Mutating a nanobody against a beetle galactose-binding lectin

The target was a galactose-binding lectin from Tenebrioninae: MNSCPPSCCCHPHYRRIEKCTVIAQIYQKCVPQPRNRVVIVNPQTCMVLDASQYQVKLQTYTGCPTQLWWLECTQNGNFLIVNVANGKVLDIEGGAKSCARLITFEKHGRANQQWRIDSCDSTLVNPCTNLAMDVDKGVMYEGQGLIAYPKHGKINQKFCIQFN

The starting nanobody, numbered sequentially along its chain, was: QVQLVESGGGLVQAGGSLRLSCGASGTSFTILIAGWYRQASGKQRELVASILLGGRTFYADSVKGRFTISRDNAKNTVYLQMNSLKPEDTAVYYCKAALRGPSSGGAYWGQGTQVTVSS

This is the structural model for those sequences.
Amino acid sequence: MNSCPPSCCCHPHYRRIEKCTVIAQIYQKCVPQPRNRVVIVNPQTCMVLDASQYQVKLQTYTGCPTQLWWLECTQNGNFLIVNVANGKVLDIEGGAKSCARLITFEKHGRANQQWRIDSCDSTLVNPCTNLAMDVDKGVMYEGQGLIAYPKHGKINQKFCIQFN
Amino acid sequence: QVQLVESGGGLVQAGGSLRLSCGASGTSFTILIAGWYRQASGKQRELVASILLGGRTFYADSVKGRFTISRDNAKNTVYLQMNSLKPEDTAVYYCKAALRGPSSGGAYWGQGTQVTVSS
Repeated sequence: MNSCPPSCCCHPHYRRIEKCTVIAQIYQKCVPQPRNRVVIVNPQTCMVLDASQYQVKLQTYTGCPTQLWWLECTQNGNFLIVNVANGKVLDIEGGAKSCARLITFEKHGRANQQWRIDSCDSTLVNPCTNLAMDVDKGVMYEGQGLIAYPKHGKINQKFCIQFN
Repeated sequence: QVQLVESGGGLVQAGGSLRLSCGASGTSFTILIAGWYRQASGKQRELVASILLGGRTFYADSVKGRFTISRDNAKNTVYLQMNSLKPEDTAVYYCKAALRGPSSGGAYWGQGTQVTVSS
């Protein structure tokens, strides 16, 4: 049963977040598209994911390519999240286990590189394990590392994807 | 040069209302996300509300139903409507915004505006 509150549920015409298939249809509609670049924002801090270091960190927005990503659909309806600066994908280090660091890693598309976007609670979730993108220790200072952690939906697991 | 300027703070009786404004100077910038934060004396700065480019909003539990964040993209301005104010809302209120420019971007804090709610 879906637990999304009615007031939280997104406008039906804005399916870009809910399913990879809908986003892929938008991206592939007419001609090969330049990949739309996005920032991944924590709305409590207004800071963004940054891949300038091995572990992905929460950082002040600068607009640098390390803070820009694009979404690549997988056959099973999930996303790979590709960093513009290094061409690598968001990855749960060591194969999708709890408390593992989020890194960028060479694309292979296996389960620990796949993400679902849950627009109703603003979380990014690894579908295989239901681990969520999480600011480590719940402390949201600049430079704080991102981890995979059991989904709870509190503010340190809130992330929104926004076109840049 | 980009500058965030807050206005609208002041002294108000409990139960009253105030509207804060935060304007981003410079016609070439777009506000990607903005937020209002507050810091009471001796306490840590905390999020009050934030708003995304597309209008989606987030609120601290302590202000839900009383405060409304909004934006006017044509004016590059963010507002915080504060209703049913309580003495506990007394704080310096800060605007923070992530701005996308043509060749660069950044995030900036305003200088803060004092809100004092008297009983």

All structures and binding effects described here came from computation, and none was measured.

The first design combined three nanobody mutations: L to F at position 32, S to R at position 50 and R to K at position 56. L32 had rested against target Y61, S50 had hydrogen-bonded to the backbone of target P43, and R56 had bonded to target S122 and the S119 backbone. The predicted effect was strongly negative, and no reliable bound arrangement emerged. Crowding or lost hydrogen bonds could have been responsible, but no single mutation could be blamed.

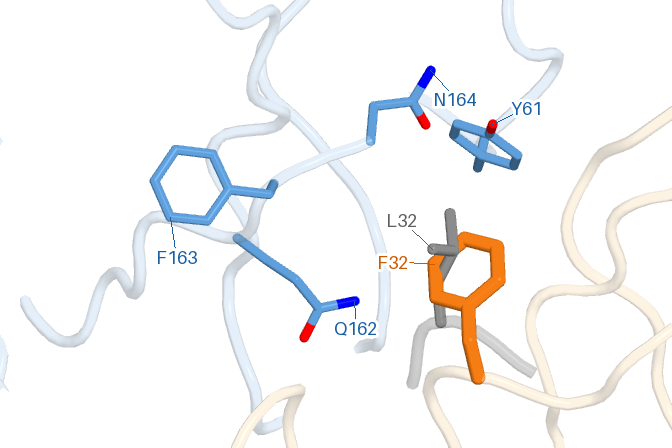
L to F at position 32 is overlaid on the reference pose, with the old side chain gray, the new one orange and target Y61, Q162, F163 and N164 blue. Each close-up shows one of several predicted models, with close polar atoms joined by dashes; the text counts only contacts that most of the models share.

With the starting nanobody still the reference, the next design changed R to V at position 100 in its CDR3 loop, where arginine had lain against target N164. It came out far behind in the prediction and could not be placed with confidence. The short, branched valine may have lacked the reach to replace arginine.

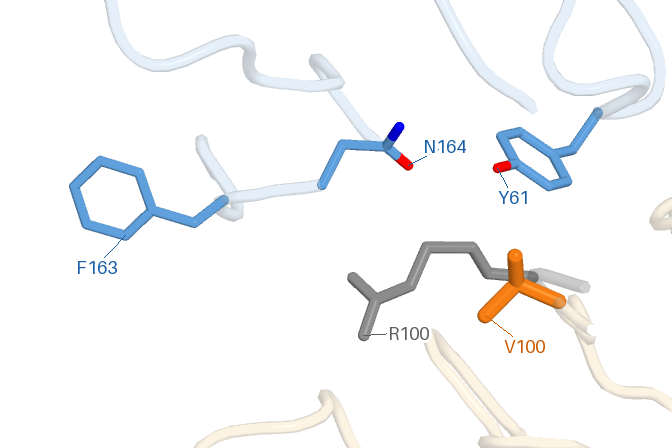
R to V at position 100 is overlaid on the reference pose near target Y61, F163 and N164.

Nanobody A98 touched the ring of target Y61. For A to G at position 98, the predicted effect was strongly negative, leaving the binding geometry uncertain. Glycine removes a methyl group and frees the backbone, so it probably cost both a nonpolar contact and some loop rigidity.

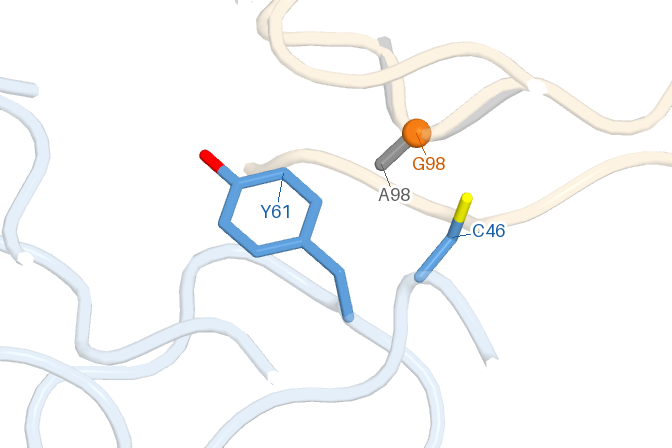
A to G at position 98 is superimposed on the reference pose beside target C46 and Y61.

Next came A to E at position 107, where the nanobody backbone had hydrogen-bonded to the backbone of target Y61. This design fell far behind in the prediction, with no dependable pose. Such a close approach between two backbones may have left little room for a long, charged side chain.

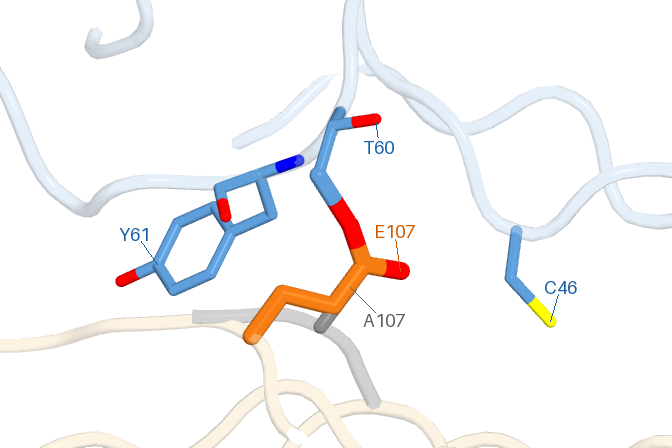
A to E at position 107 is shown with target C46, T60 and Y61.

The mutation R to Y at position 100 put an aromatic ring in place of the arginine that met target N164. Its predicted effect was strongly negative, and the new contacts could not be established. Since neither valine nor tyrosine substituted well, arginine's flexibility or charge may have mattered more than bulk.

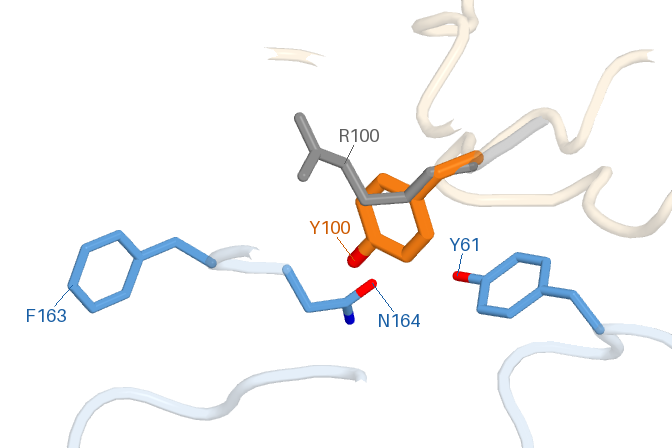
R to Y at position 100 is overlaid on the reference pose beside target Y61, F163 and N164.

Nanobody G106 only grazed target Y61 and T62. Changing G to D at position 106 put the design far behind in the prediction, without a trustworthy complex. Such faint contacts did not explain the loss, though the loop may have needed a backbone shape that glycine adopts easily.

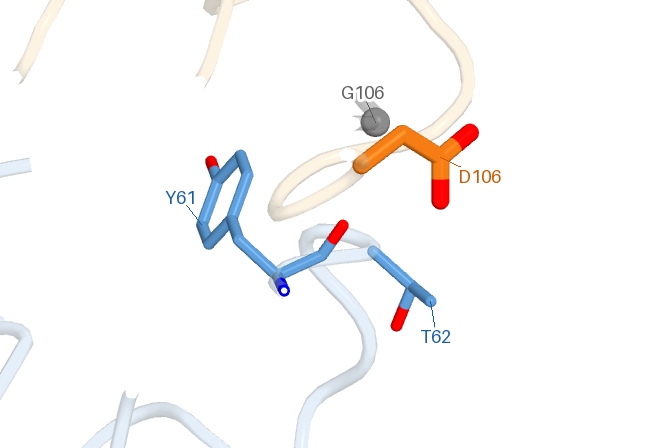
G to D at position 106 is superimposed on the reference pose near target Y61 and T62.

Another design changed L to E at position 32, replacing the CDR1 leucine that leaned on target Y61. The predicted effect was strongly negative, and the nanobody's placement was uncertain. A likely reason was that a carboxylate, which prefers water, made a poor substitute for hydrocarbon against an aromatic ring.

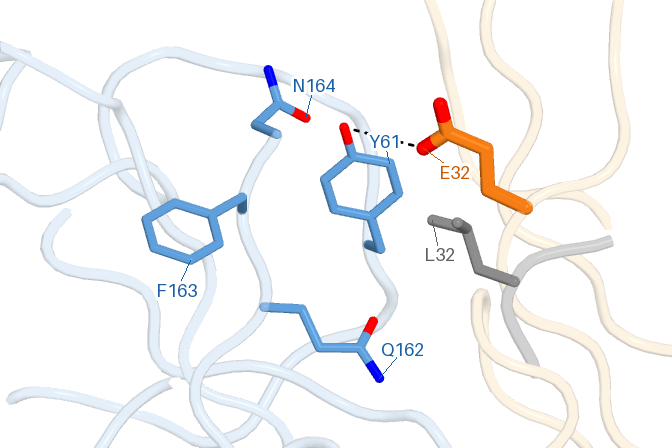
L to E at position 32 is shown with target Y61, Q162, F163 and N164.

Also in CDR1, S to G at position 28 altered a residue with no lasting contact to the target. This design came out ahead in the prediction and became the reference. Glycine made no consistent contact either, so any benefit was presumably indirect, perhaps through the shape of the loop.

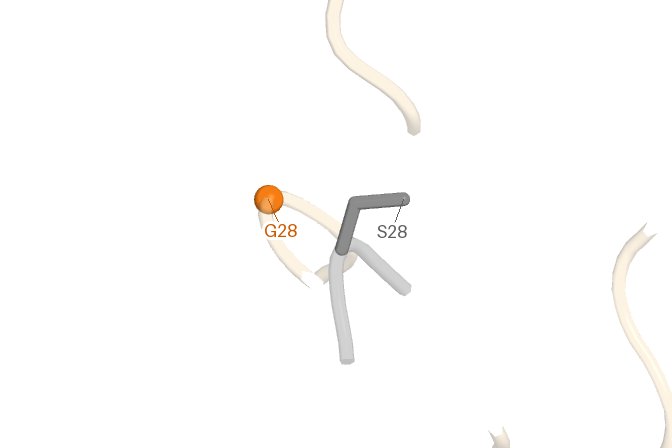
S to G at position 28 is shown, with no target residue near enough to draw.

On this new reference, F to Y at position 58 added a hydroxyl to a CDR2 ring that sat against target P43 and C160. The predicted effect was strongly negative, with no convincing pose. The hydroxyl may have been hard to accommodate on this nonpolar patch, for lack of space or a hydrogen-bond partner.

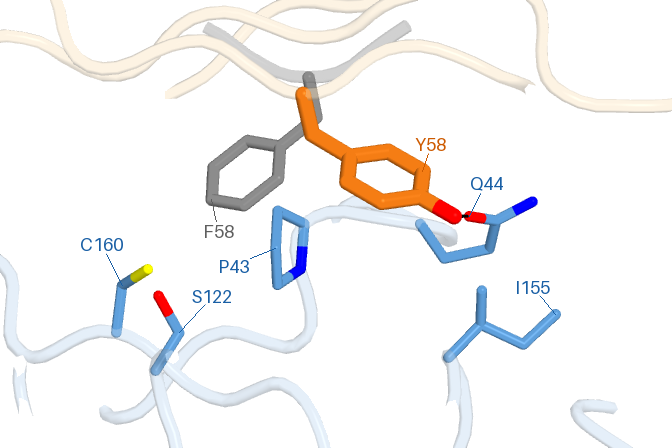
F to Y at position 58 is shown among target P43, Q44, S122, I155 and C160.

The following design combined F to M at position 58, L to F at position 99 and G to E at position 106. Nanobody F58 had covered target P43 and C160, while L99 had brushed target Y61, and G106 both Y61 and T62. It landed far behind in the prediction, and its contacts were unresolved. Positions 58 and 106 had each been sensitive alone, so either could have contributed.

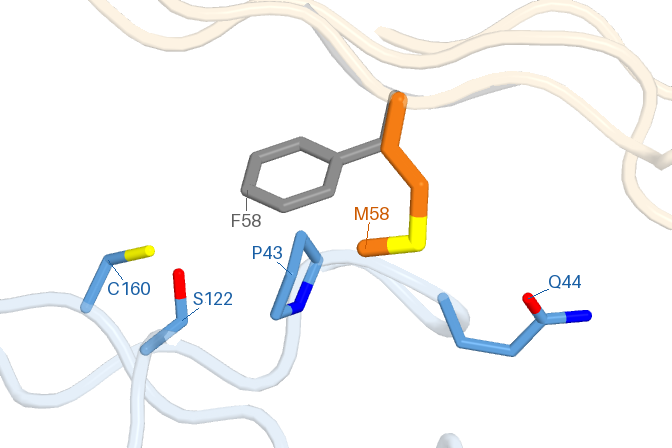
F to M at position 58 is overlaid on the reference pose with target P43, Q44, S122 and C160.

Three CDR2 mutations were then made together: L to I at position 53, G to M at position 54 and F to V at position 58. The L53 backbone had hydrogen-bonded to target Q162, which G54 only skimmed, and F58 had contacted target P43 and C160. Their joint predicted effect was strongly negative, and no reliable pose was found. Losing the aromatic ring was one plausible cause, but it could not be separated from the other two mutations.

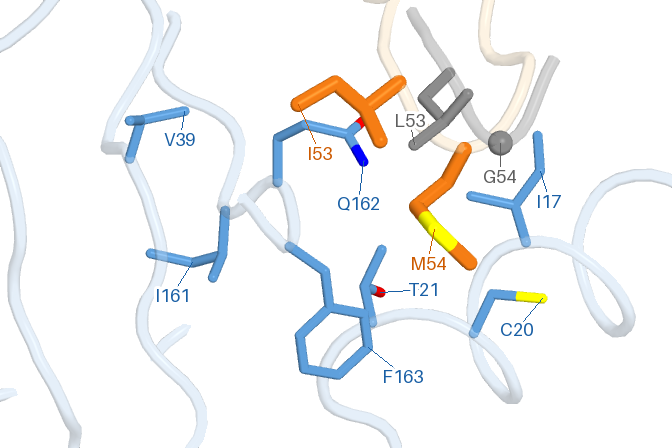
G to M at position 54 and L to I at position 53 are overlaid on the reference pose near target residues including V39, I161, Q162 and F163.

Nanobody I33 nestled against target V41 and C46. With I to L at position 33, the design came out behind in the prediction. Leucine touched the same two residues, so the contacts alone did not explain the loss. Isoleucine, which branches closer to the backbone, may have fitted this surface more snugly.

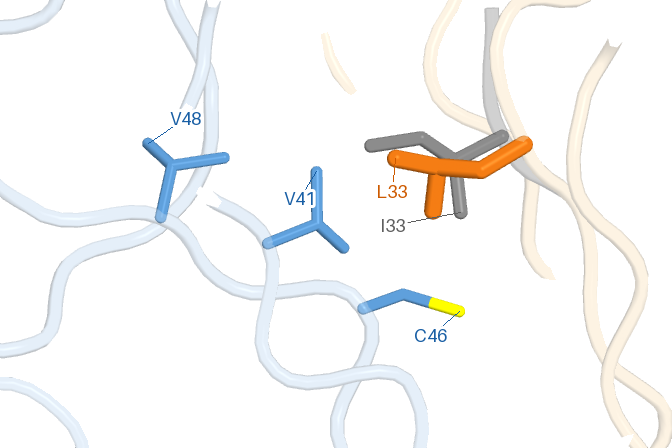
I to L at position 33 is shown with target V41, C46 and V48.

The next design brought together G to D at position 54, A to M at position 98 and A to G at position 107. Nanobody G54 had lightly touched target Q162, A98 had rested on target Y61, and A107 had paired with the Y61 backbone. The predicted effect was positive, and this design became the reference.

D54 now hydrogen-bonded to target Q162, M98 reached target V41 and V48 as well as Y61, and G107 kept the backbone bond. Nanobody F58 gained a contact with target K158. The nanobody also lost the hydrogen bonds from R56 to target S119 and from G105 to target T62, along with the contact from R100 to target N164. Methionine filling a hydrophobic patch was a plausible source of the gain, although this design did not isolate it.

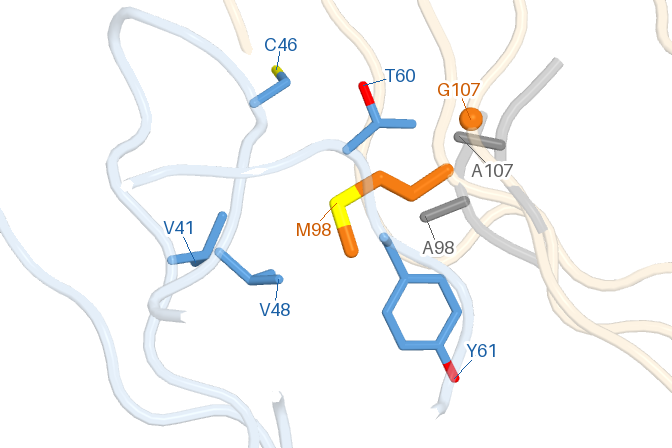
A to M at position 98 and A to G at position 107 are shown with target V41, C46, V48, T60 and Y61.

Then G to A at position 107 restored the original residue where glycine had been bonding to the backbone of target Y61. The design came out far ahead in the prediction and took over as the reference. The backbone bond persisted and nanobody R100 again met target N164, while D54 lost its bond to target Q162 and F58 its contact with target K158. Alanine probably steadied the loop without crowding it. This suggested that the previous gain had come from position 54, position 98 or both, despite the glycine.

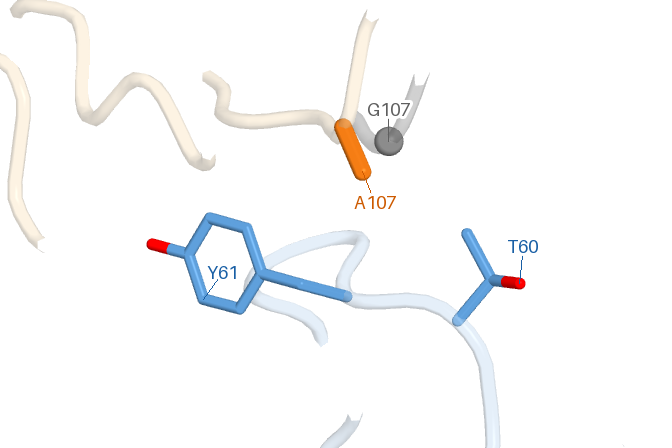
G to A at position 107 is shown beside target T60 and Y61.

Nanobody D54 now had no persistent partner on the target. The predicted effect of D to I at position 54 was strongly negative. Isoleucine found no steady partner either, and although nanobody L32 gained a contact with target Q162, the contacts did not account for the result. Glycine and aspartate both suit tight, exposed turns, where a branched hydrophobic residue may have fitted poorly.

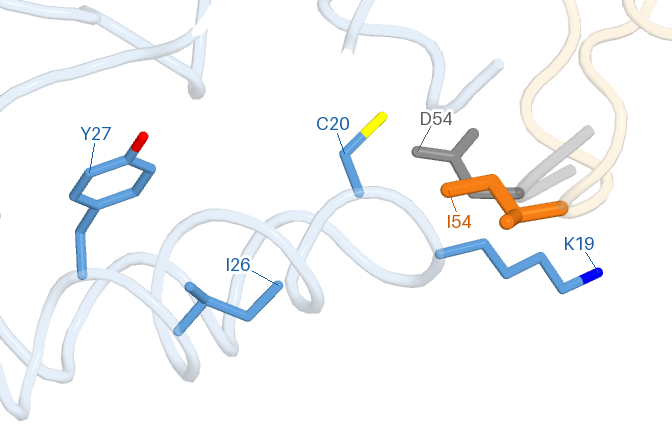
D to I at position 54 is shown with target K19, C20, I26 and Y27.

The mutation A to I at position 107 enlarged the residue whose backbone paired with target Y61. In the prediction, this design came out far behind the reference. Isoleucine pressed against target T60 and Y61, but the backbone bond disappeared. Nanobody Y37 also lost its bond to the target T45 backbone, and K96 and M98 both lost contact with target C46. The extra bulk probably pushed the surfaces out of alignment.

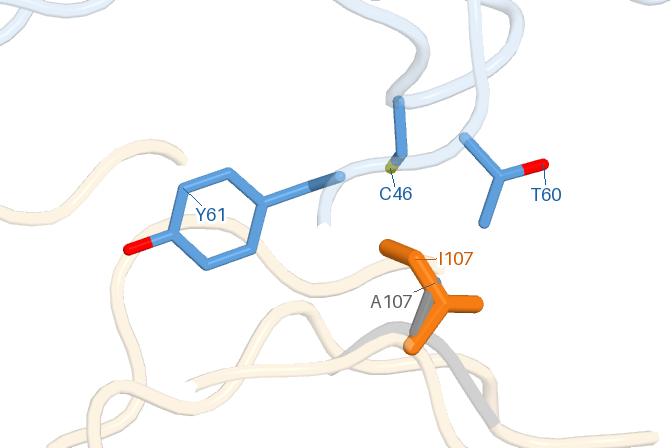
A to I at position 107 is shown with target C46, T60 and Y61.

The best design overall carried S to G at position 28, G to D at position 54 and A to M at position 98. It came out far ahead of the starting nanobody in the prediction, with a confidently modelled interface.

Its sequence was: QVQLVESGGGLVQAGGSLRLSCGASGTGFTILIAGWYRQASGKQRELVASILLDGRTFYADSVKGRFTISRDNAKNTVYLQMNSLKPEDTAVYYCKAMLRGPSSGGAYWGQGTQVTVSS

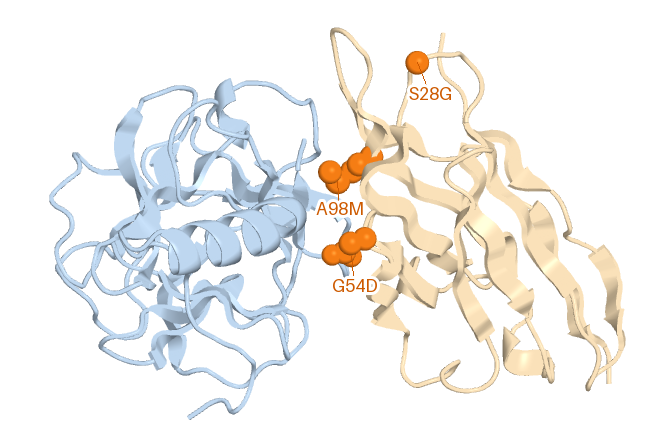
The final complex is shown with the target pale blue, the nanobody pale orange and the side chains that differ from the start as orange spheres.

Against this target, the predictions favored nonpolar side chains of the appropriate shape. Nanobody L32, I33 and M98 together covered target V41, P43, C46, V48 and Y61, while L52, F58 and R56 gathered around target C160. Hydrogen bonds ran from nanobody Y37, S50 and K96 to the target backbone at P43 to T45, and from the L32 and L53 backbones to target Q162.

In the nanobody's CDR3, the predictions favored arginine at 100 beside target N164, glycine at 106, and alanine at 107 for backbone pairing with target Y61. They also preferred glycine to serine at 28 and aspartate to isoleucine at 54, even without steady contacts. They disfavored glutamate at 32, altered branching at 33, a hydroxyl on the ring at 58, glycine at 98 or 107, and bulky or acidic side chains at 107.